Interviewer: The target is the BRCT domain of Campylobacter jejuni DNA ligase: KSDGVIFGKTFVITGTLSRSRDEFKALIEKLGGKVSGSVSKKTDYVLFGEEAGSKLIKAKELEIKCIDESAFNELVKE

The starting antibody Fv, with heavy (HC) and light (LC) chains each numbered sequentially, is: VH: QVQLVQSGAEVKKPGASVKVSCKAFGYTFTDYWIHWVRQAPGQGLEWVGWIIPENGKTNYAQKFQGRVTMTRDTSISTAYMELSRLRSDDTAVYYCARDSPTSPEFAIWGQGTMVTVSS VL: DIQMTQSPSSVSASVGDRVTIACRASESVRGNLNWYQQRPGKAPQLLIYAIVLRASGVPSRFSGSGSGTDFTLTINSLQPEDFATYYCQQDFRGSHTFGGGTKLEIK

The predicted pose of the binder on its target:
Amino acid sequence: KSDGVIFGKTFVITGTLSRSRDEFKALIEKLGGKVSGSVSKKTDYVLFGEEAGSKLIKAKELEIKCIDESAFNELVKE
Amino acid sequence: QVQLVQSGAEVKKPGASVKVSCKAFGYTFTDYWIHWVRQAPGQGLEWVGWIIPENGKTNYAQKFQGRVTMTRDTSISTAYMELSRLRSDDTAVYYCARDSPTSPEFAIWGQGTMVTVSS
Amino acid sequence: DIQMTQSPSSVSASVGDRVTIACRASESVRGNLNWYQQRPGKAPQLLIYAIVLRASGVPSRFSGSGSGTDFTLTINSLQPEDFATYYCQQDFRGSHTFGGGTKLEIK
């Protein structure tokens, strides 16, 4: 949906999640978002799972919103 | 219980300095950033700056550059904010706040410390 | 600095009413918009982060919406404990600016 919170937003996915990263990527892209491989100032959200590594550290340094899977599921309902 | 407990109220004269403490309980102090936010009586909230307890790095709002110093003592899980060359318009409640685990919003707040600057 | 403008500055409403509070940023803050509640004499408490996400323990009657520069906090079915001042806050790219606040008074 072109007017949802996801639309136009750039995500980075890191760590171990309940489903594959490709499944989350497909969902984000279906909702009009994008997935990038690296965290930058253009990143809107980091979707993190367990044992998230250097990408989460970088996100914290740039004060980017980081959300776990539960929060992501709520975000996509909007 | 996760909480931030601040030092007691201060009364200061113009030109003096004040140092407010913020002691962390119930979590690993070095894992989260500490922000300082103030609120003049009857007024809104104003961000002062943050400190990273792990390494001591700071970032101050432009308004406070040159007058504020934020420090910490990791051995006692305590953050400090010192404001110098006090003026009457620095009269405010000063809050410390902890961010969320990985994001910048302020999930946990201290009880506030009233600083009164009067001649 | 990104300026945050809240409106109205105060609002009176009855228990059970639906109340909306607006927040406007002087430039896009993307998804970096939070809402805080401050009850009289207390420290602020996080209500909403990332425009729409409720903080732990926040009742579902509170919801956030908006995009980029224009944001709204909605309280459905106002309760007596909702008497407070509400602040929006942007935290985009390490910047932190609060709106001026909206005082919600119960009729």

Designer: Every structure here is predicted, and every outcome is computed from those structures rather than measured.

Interviewer: What happens with HC W33Y? This CDR-H1 tryptophan rests against target K60 and E63.

Designer: Predicted affinity rises, and the mutant becomes the working design. Tyrosine keeps the K60 contact but leaves E63, while HC T102 gains packing against target F48. The smaller ring may let the neighboring loop settle more closely.

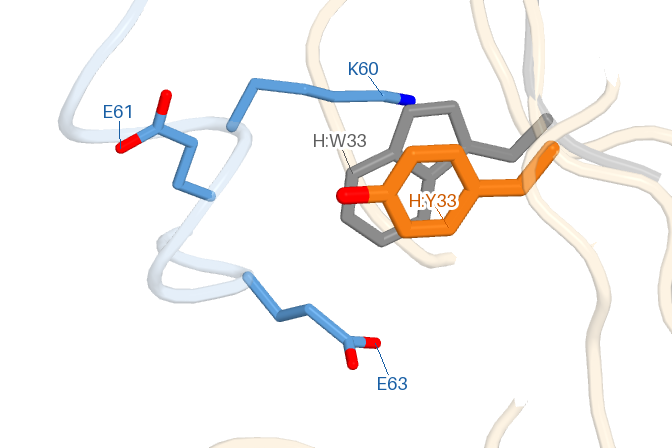
HC W33Y, with the old side chain gray, the new one orange, and target K60, E61 and E63 blue. These views use one predicted model apiece and draw its polar contacts as dashes; the description keeps to bonds found in a majority of the models.

Interviewer: In CDR-H3, HC P104 lies against target E63 and K65. What about P104N?

Designer: It is predicted to destabilize the complex severely. No reliable binding mode emerges, so the new contacts are unknown. Proline's rigidity may be what holds this loop in shape.

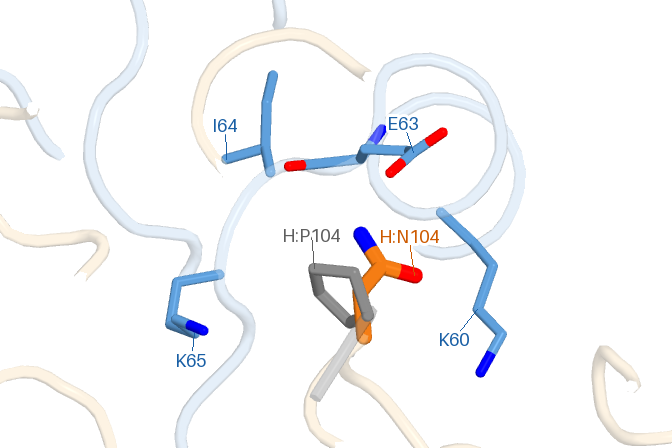
HC P104N beside target K60, E63, I64 and K65.

Interviewer: Its neighbor HC S103 hydrogen-bonds to the backbone of target C66. How does S103M fare?

Designer: Predicted affinity falls sharply, and the antibody cannot be placed with confidence. Methionine lacks the hydroxyl and is probably too long to sit so near the target's main chain.

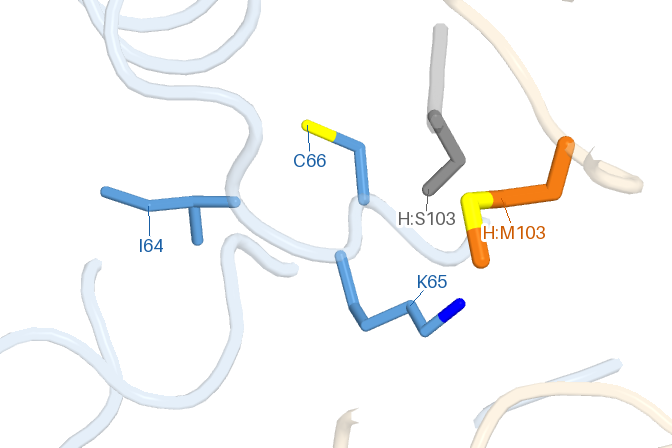
HC S103M, laid onto the earlier design's pose, with target I64, K65 and C66.

Interviewer: And LC N32H, in CDR-L1, where the asparagine contacts target K65?

Designer: That is computed to be highly unfavorable, leaving the docking uncertain. A bulkier ring may crowd the residues that surround this lysine.

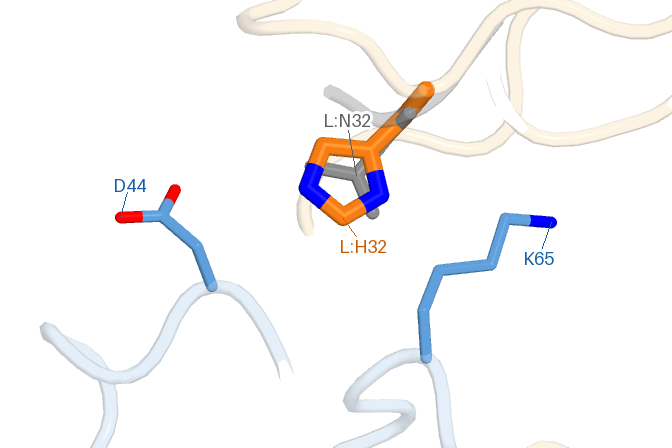
LC N32H near target D44 and K65.

Interviewer: In the same loop, LC G31 only grazes target K9, Y45 and K65. What does G31Q do?

Designer: It is expected to reduce affinity. Glutamine packs against Y45, but the antibody shifts. LC R30 trades its hydrogen bond to the backbone of target G8 for one to that of K41, and LC N32 gains one to the backbone of target E63. Meanwhile, HC W50 loses its hydrogen bond to E63, and HC P104 its packing there. Making room for a side chain seems to cost more than it returns.

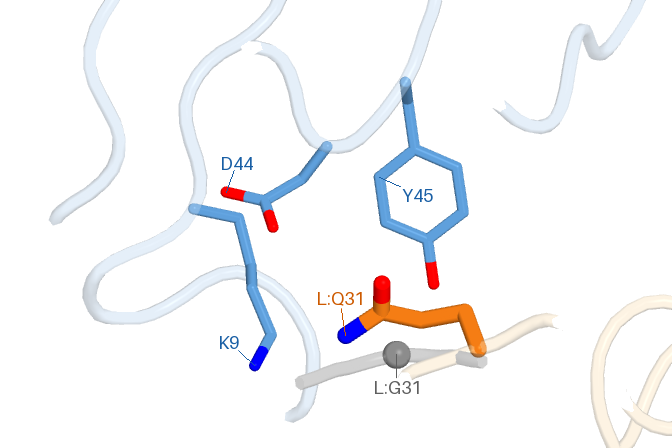
LC G31Q with target K9, D44 and Y45.

Interviewer: HC Y33 now leans on target K60. What comes of Y33N?

Designer: The substitution is predicted to be deleterious, so tyrosine stays. Asparagine hardly reaches K60, suggesting that an aromatic ring is useful for covering the lysine's hydrocarbon stem.

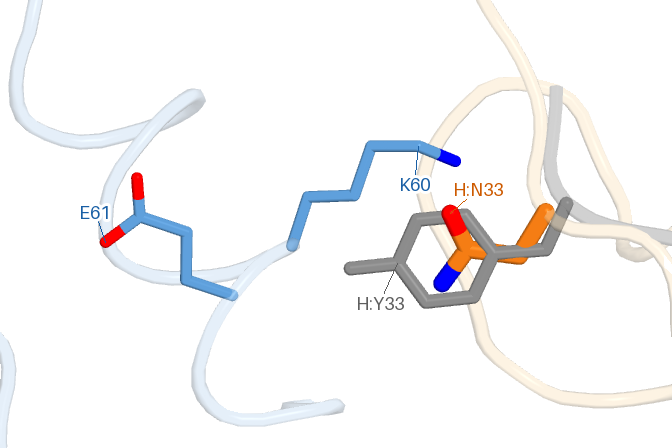
HC Y33N beside target K60 and E61.

Interviewer: LC R93, in CDR-L3, lies along target K41 and hydrogen-bonds to its backbone. How about R93I?

Designer: Predicted affinity drops steeply, with no dependable structure to inspect. Isoleucine is shorter and its side chain cannot donate a hydrogen bond, so it probably releases that attachment.

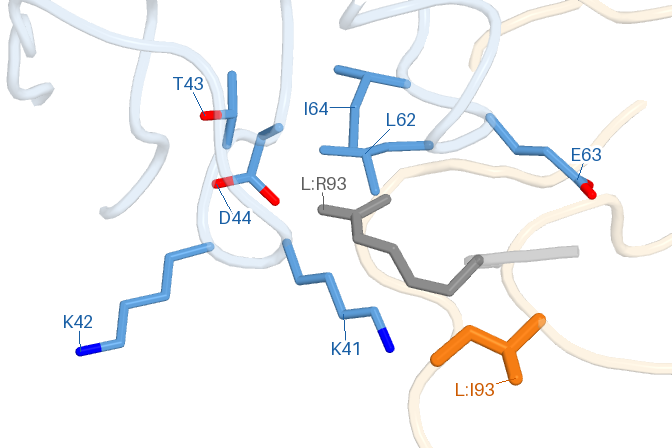
LC R93I with nearby target residues, including K41, K42, D44 and E63.

Interviewer: In CDR-L2, LC A50 makes only faint contact with target Y45, K65 and L75. What is the result of A50E?

Designer: It is predicted to be strongly deleterious, and the binding geometry is unresolved. Pairing with K65 might look attractive, but that lysine already has acidic partners in HC E105 and LC D91. Another carboxylate may repel them and be costly to bury beside Y45 and L75.

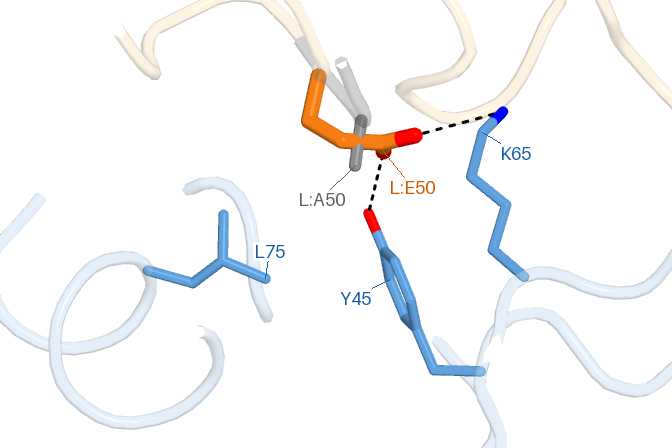
LC A50E among target Y45, K65 and L75.

Interviewer: Back at LC G31, just brushing target K9, Y45 and K65, what about G31E?

Designer: Predicted affinity falls. Glutamate packs against K9 and Y45, forming a salt bridge with the former and a hydrogen bond with the latter, but it also approaches the like charge of target D44. LC R30 and N32 gain the same backbone bonds as with glutamine. HC W50 and P104 again lose their E63 interactions, and the HC S100 backbone loses its hydrogen bond to target K60. Repulsion and these distant losses plausibly outweigh the gains.

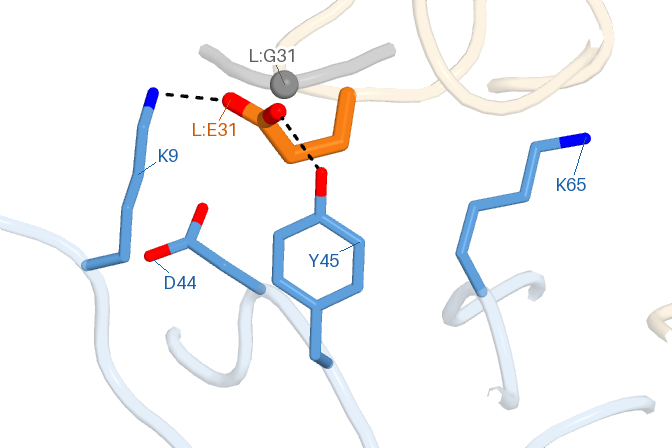
LC G31E with target K9, D44, Y45 and K65.

Interviewer: Next door, LC R30 forms a salt bridge with target D44, touches K9 and hydrogen-bonds to the G8 backbone. What does R30L give?

Designer: It is expected to reduce affinity greatly, and no trustworthy pose results. Leucine can offer packing but neither polar interaction, which likely loosens this loop's hold.

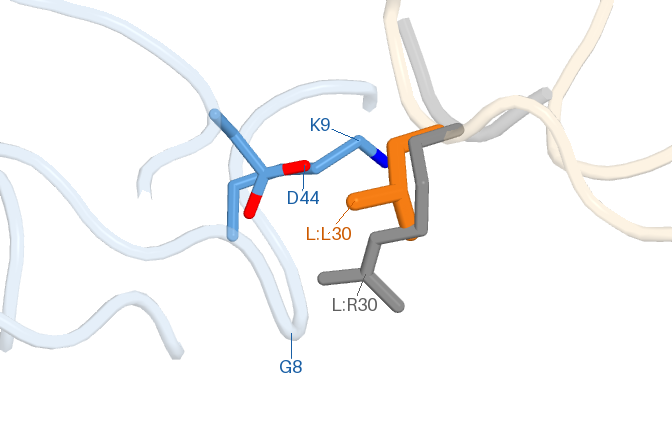
LC R30L near target G8, K9 and D44.

Interviewer: And HC E105A, at the CDR-H3 glutamate that pairs with target K65?

Designer: A large destabilization is predicted, with the antibody's placement left in doubt. Alanine cannot form the salt bridge, presumably leaving the enclosed lysine's charge less well balanced.

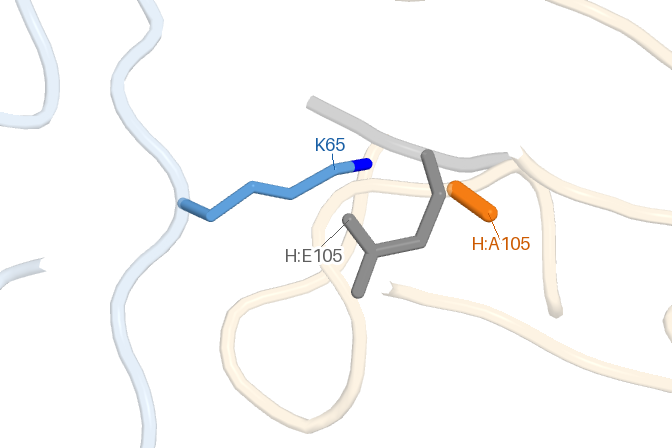
HC E105A, laid onto the earlier design's pose, with target K65.

Interviewer: What about LC R30W, again replacing the arginine that engages target G8, K9 and D44?

Designer: It is computed to be very unfavorable and yields no convincing arrangement of the complex. Together with leucine, it suggests that bulk cannot replace arginine's charge and flexible reach.

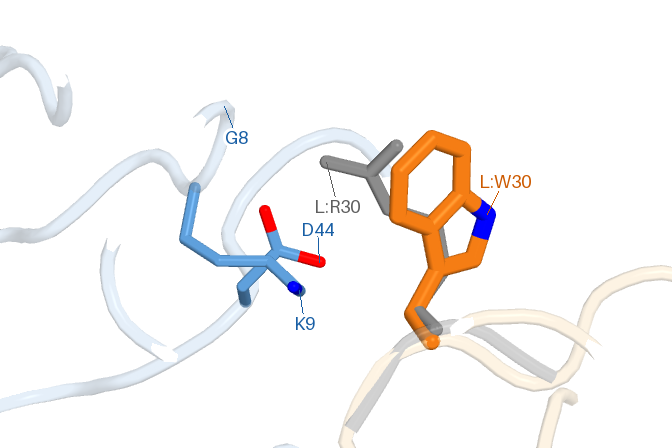
LC R30W, laid onto the earlier design's pose, with target G8, K9 and D44.

Interviewer: LC A50 still scarcely meets target Y45, K65 and L75. How does A50V fare?

Designer: It is expected to enhance affinity greatly, and it joins HC W33Y in the working design. Valine packs against Y45 and K65. It apparently fills space that alanine leaves open, without glutamate's charge or length.

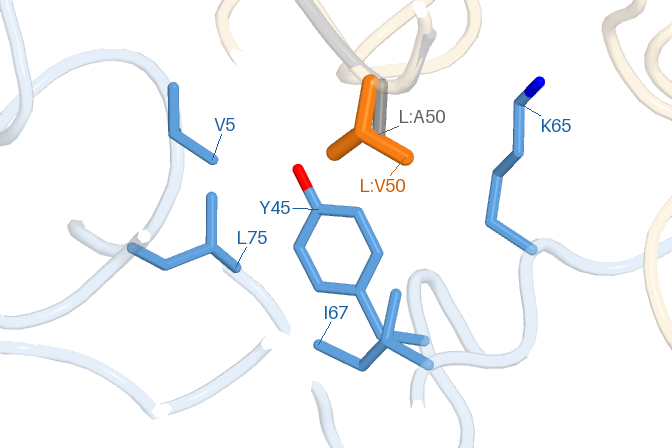
LC A50V among target V5, Y45, K65, I67 and L75.

Interviewer: On that background, what does LC G31Q do? The glycine still only skims target K9, Y45 and K65.

Designer: Predicted affinity falls far below that of the working design. Glutamine hydrogen-bonds to target K9 and the D44 backbone, and rests on Y45. However, HC S103 and LC R30 lose their bonds to the backbones of target C66 and G8, and HC P104 comes off target E63. Again, a side chain here seems to buy local contacts at the expense of the wider fit.

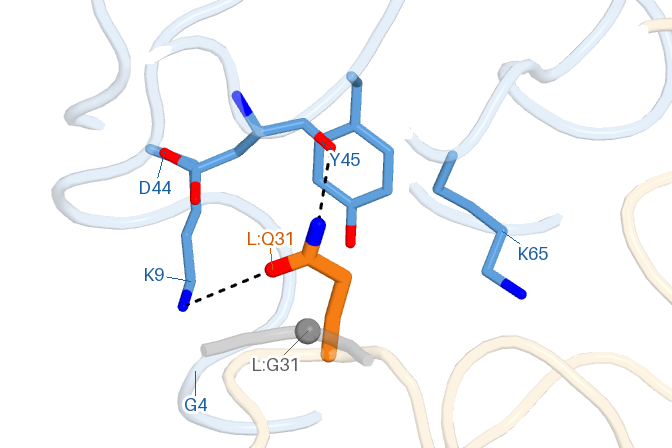
LC G31Q with target G4, K9, D44, Y45 and K65.

Interviewer: What about HC P104K, at the proline that sits against target E63 and K65?

Designer: That is predicted to destabilize the complex. Lysine keeps both contacts and adds a hydrogen bond to the E63 backbone. Yet HC S103 loses its bond to target C66, while LC N32 loses its packing and LC N34 its hydrogen bond with K65. As with asparagine, giving up proline's constraint may disturb the surrounding fit.

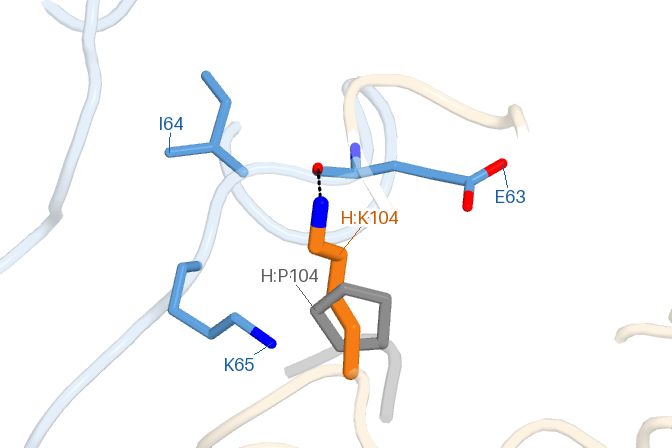
HC P104K beside target E63, I64 and K65.

Interviewer: LC D91, in CDR-L3, forms a salt bridge with target K65. What follows from D91E?

Designer: The mutant is predicted to be highly deleterious, although the salt bridge survives. HC Y33 gains a hydrogen bond to the backbone of target E61, and HC E105 a salt bridge with target K60. But LC R30 nears the like charge of target K9, HC S103 loses its C66 bond, and HC P104 leaves E63 and K65. The extra methylene probably forces the interface to rearrange.

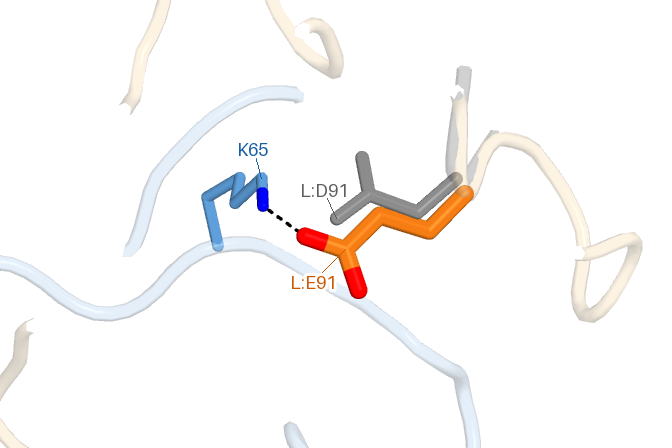
LC D91E with target K65.

Interviewer: Which design is best overall?

Designer: The one carrying HC W33Y and LC A50V. Its predicted affinity is far above the start's, though the modelled interface is only moderately confident. Its sequence is: VH: QVQLVQSGAEVKKPGASVKVSCKAFGYTFTDYYIHWVRQAPGQGLEWVGWIIPENGKTNYAQKFQGRVTMTRDTSISTAYMELSRLRSDDTAVYYCARDSPTSPEFAIWGQGTMVTVSS VL: DIQMTQSPSSVSASVGDRVTIACRASESVRGNLNWYQQRPGKAPQLLIYVIVLRASGVPSRFSGSGSGTDFTLTINSLQPEDFATYYCQQDFRGSHTFGGGTKLEIK

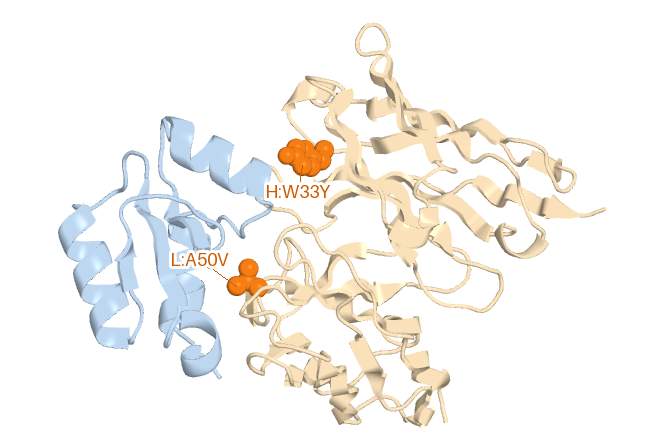
The whole final complex, with the target pale blue, the binder pale orange, and the HC W33Y and LC A50V side chains as orange spheres.

Interviewer: What does this target want from a binder?

Designer: The predictions favor a close fit around target K65: acidic HC E105 and LC D91, the latter kept short, asparagines at LC 32 and 34, and a compact hydrophobic valine at LC 50 that also meets target Y45. Nearby, they favor tyrosine at HC 33 against target K60, small polar HC S103 at the C66 backbone, and rigid HC P104. Arginines at LC 30 and 93 hold target D44 and the G8 and K41 backbones.

HC W50 and LC H96 hydrogen-bond to target E63, while HC T102 and LC I51, V52 and L53 cover hydrophobic patches, though no mutant tests these positions.

The predictions argue against removing the charged anchors, placing an acid at LC 50, enlarging HC S103, LC N32 or LC D91, or putting a long polar side chain at LC G31. They favor added contacts that leave the surrounding hydrogen bonds and salt bridges intact.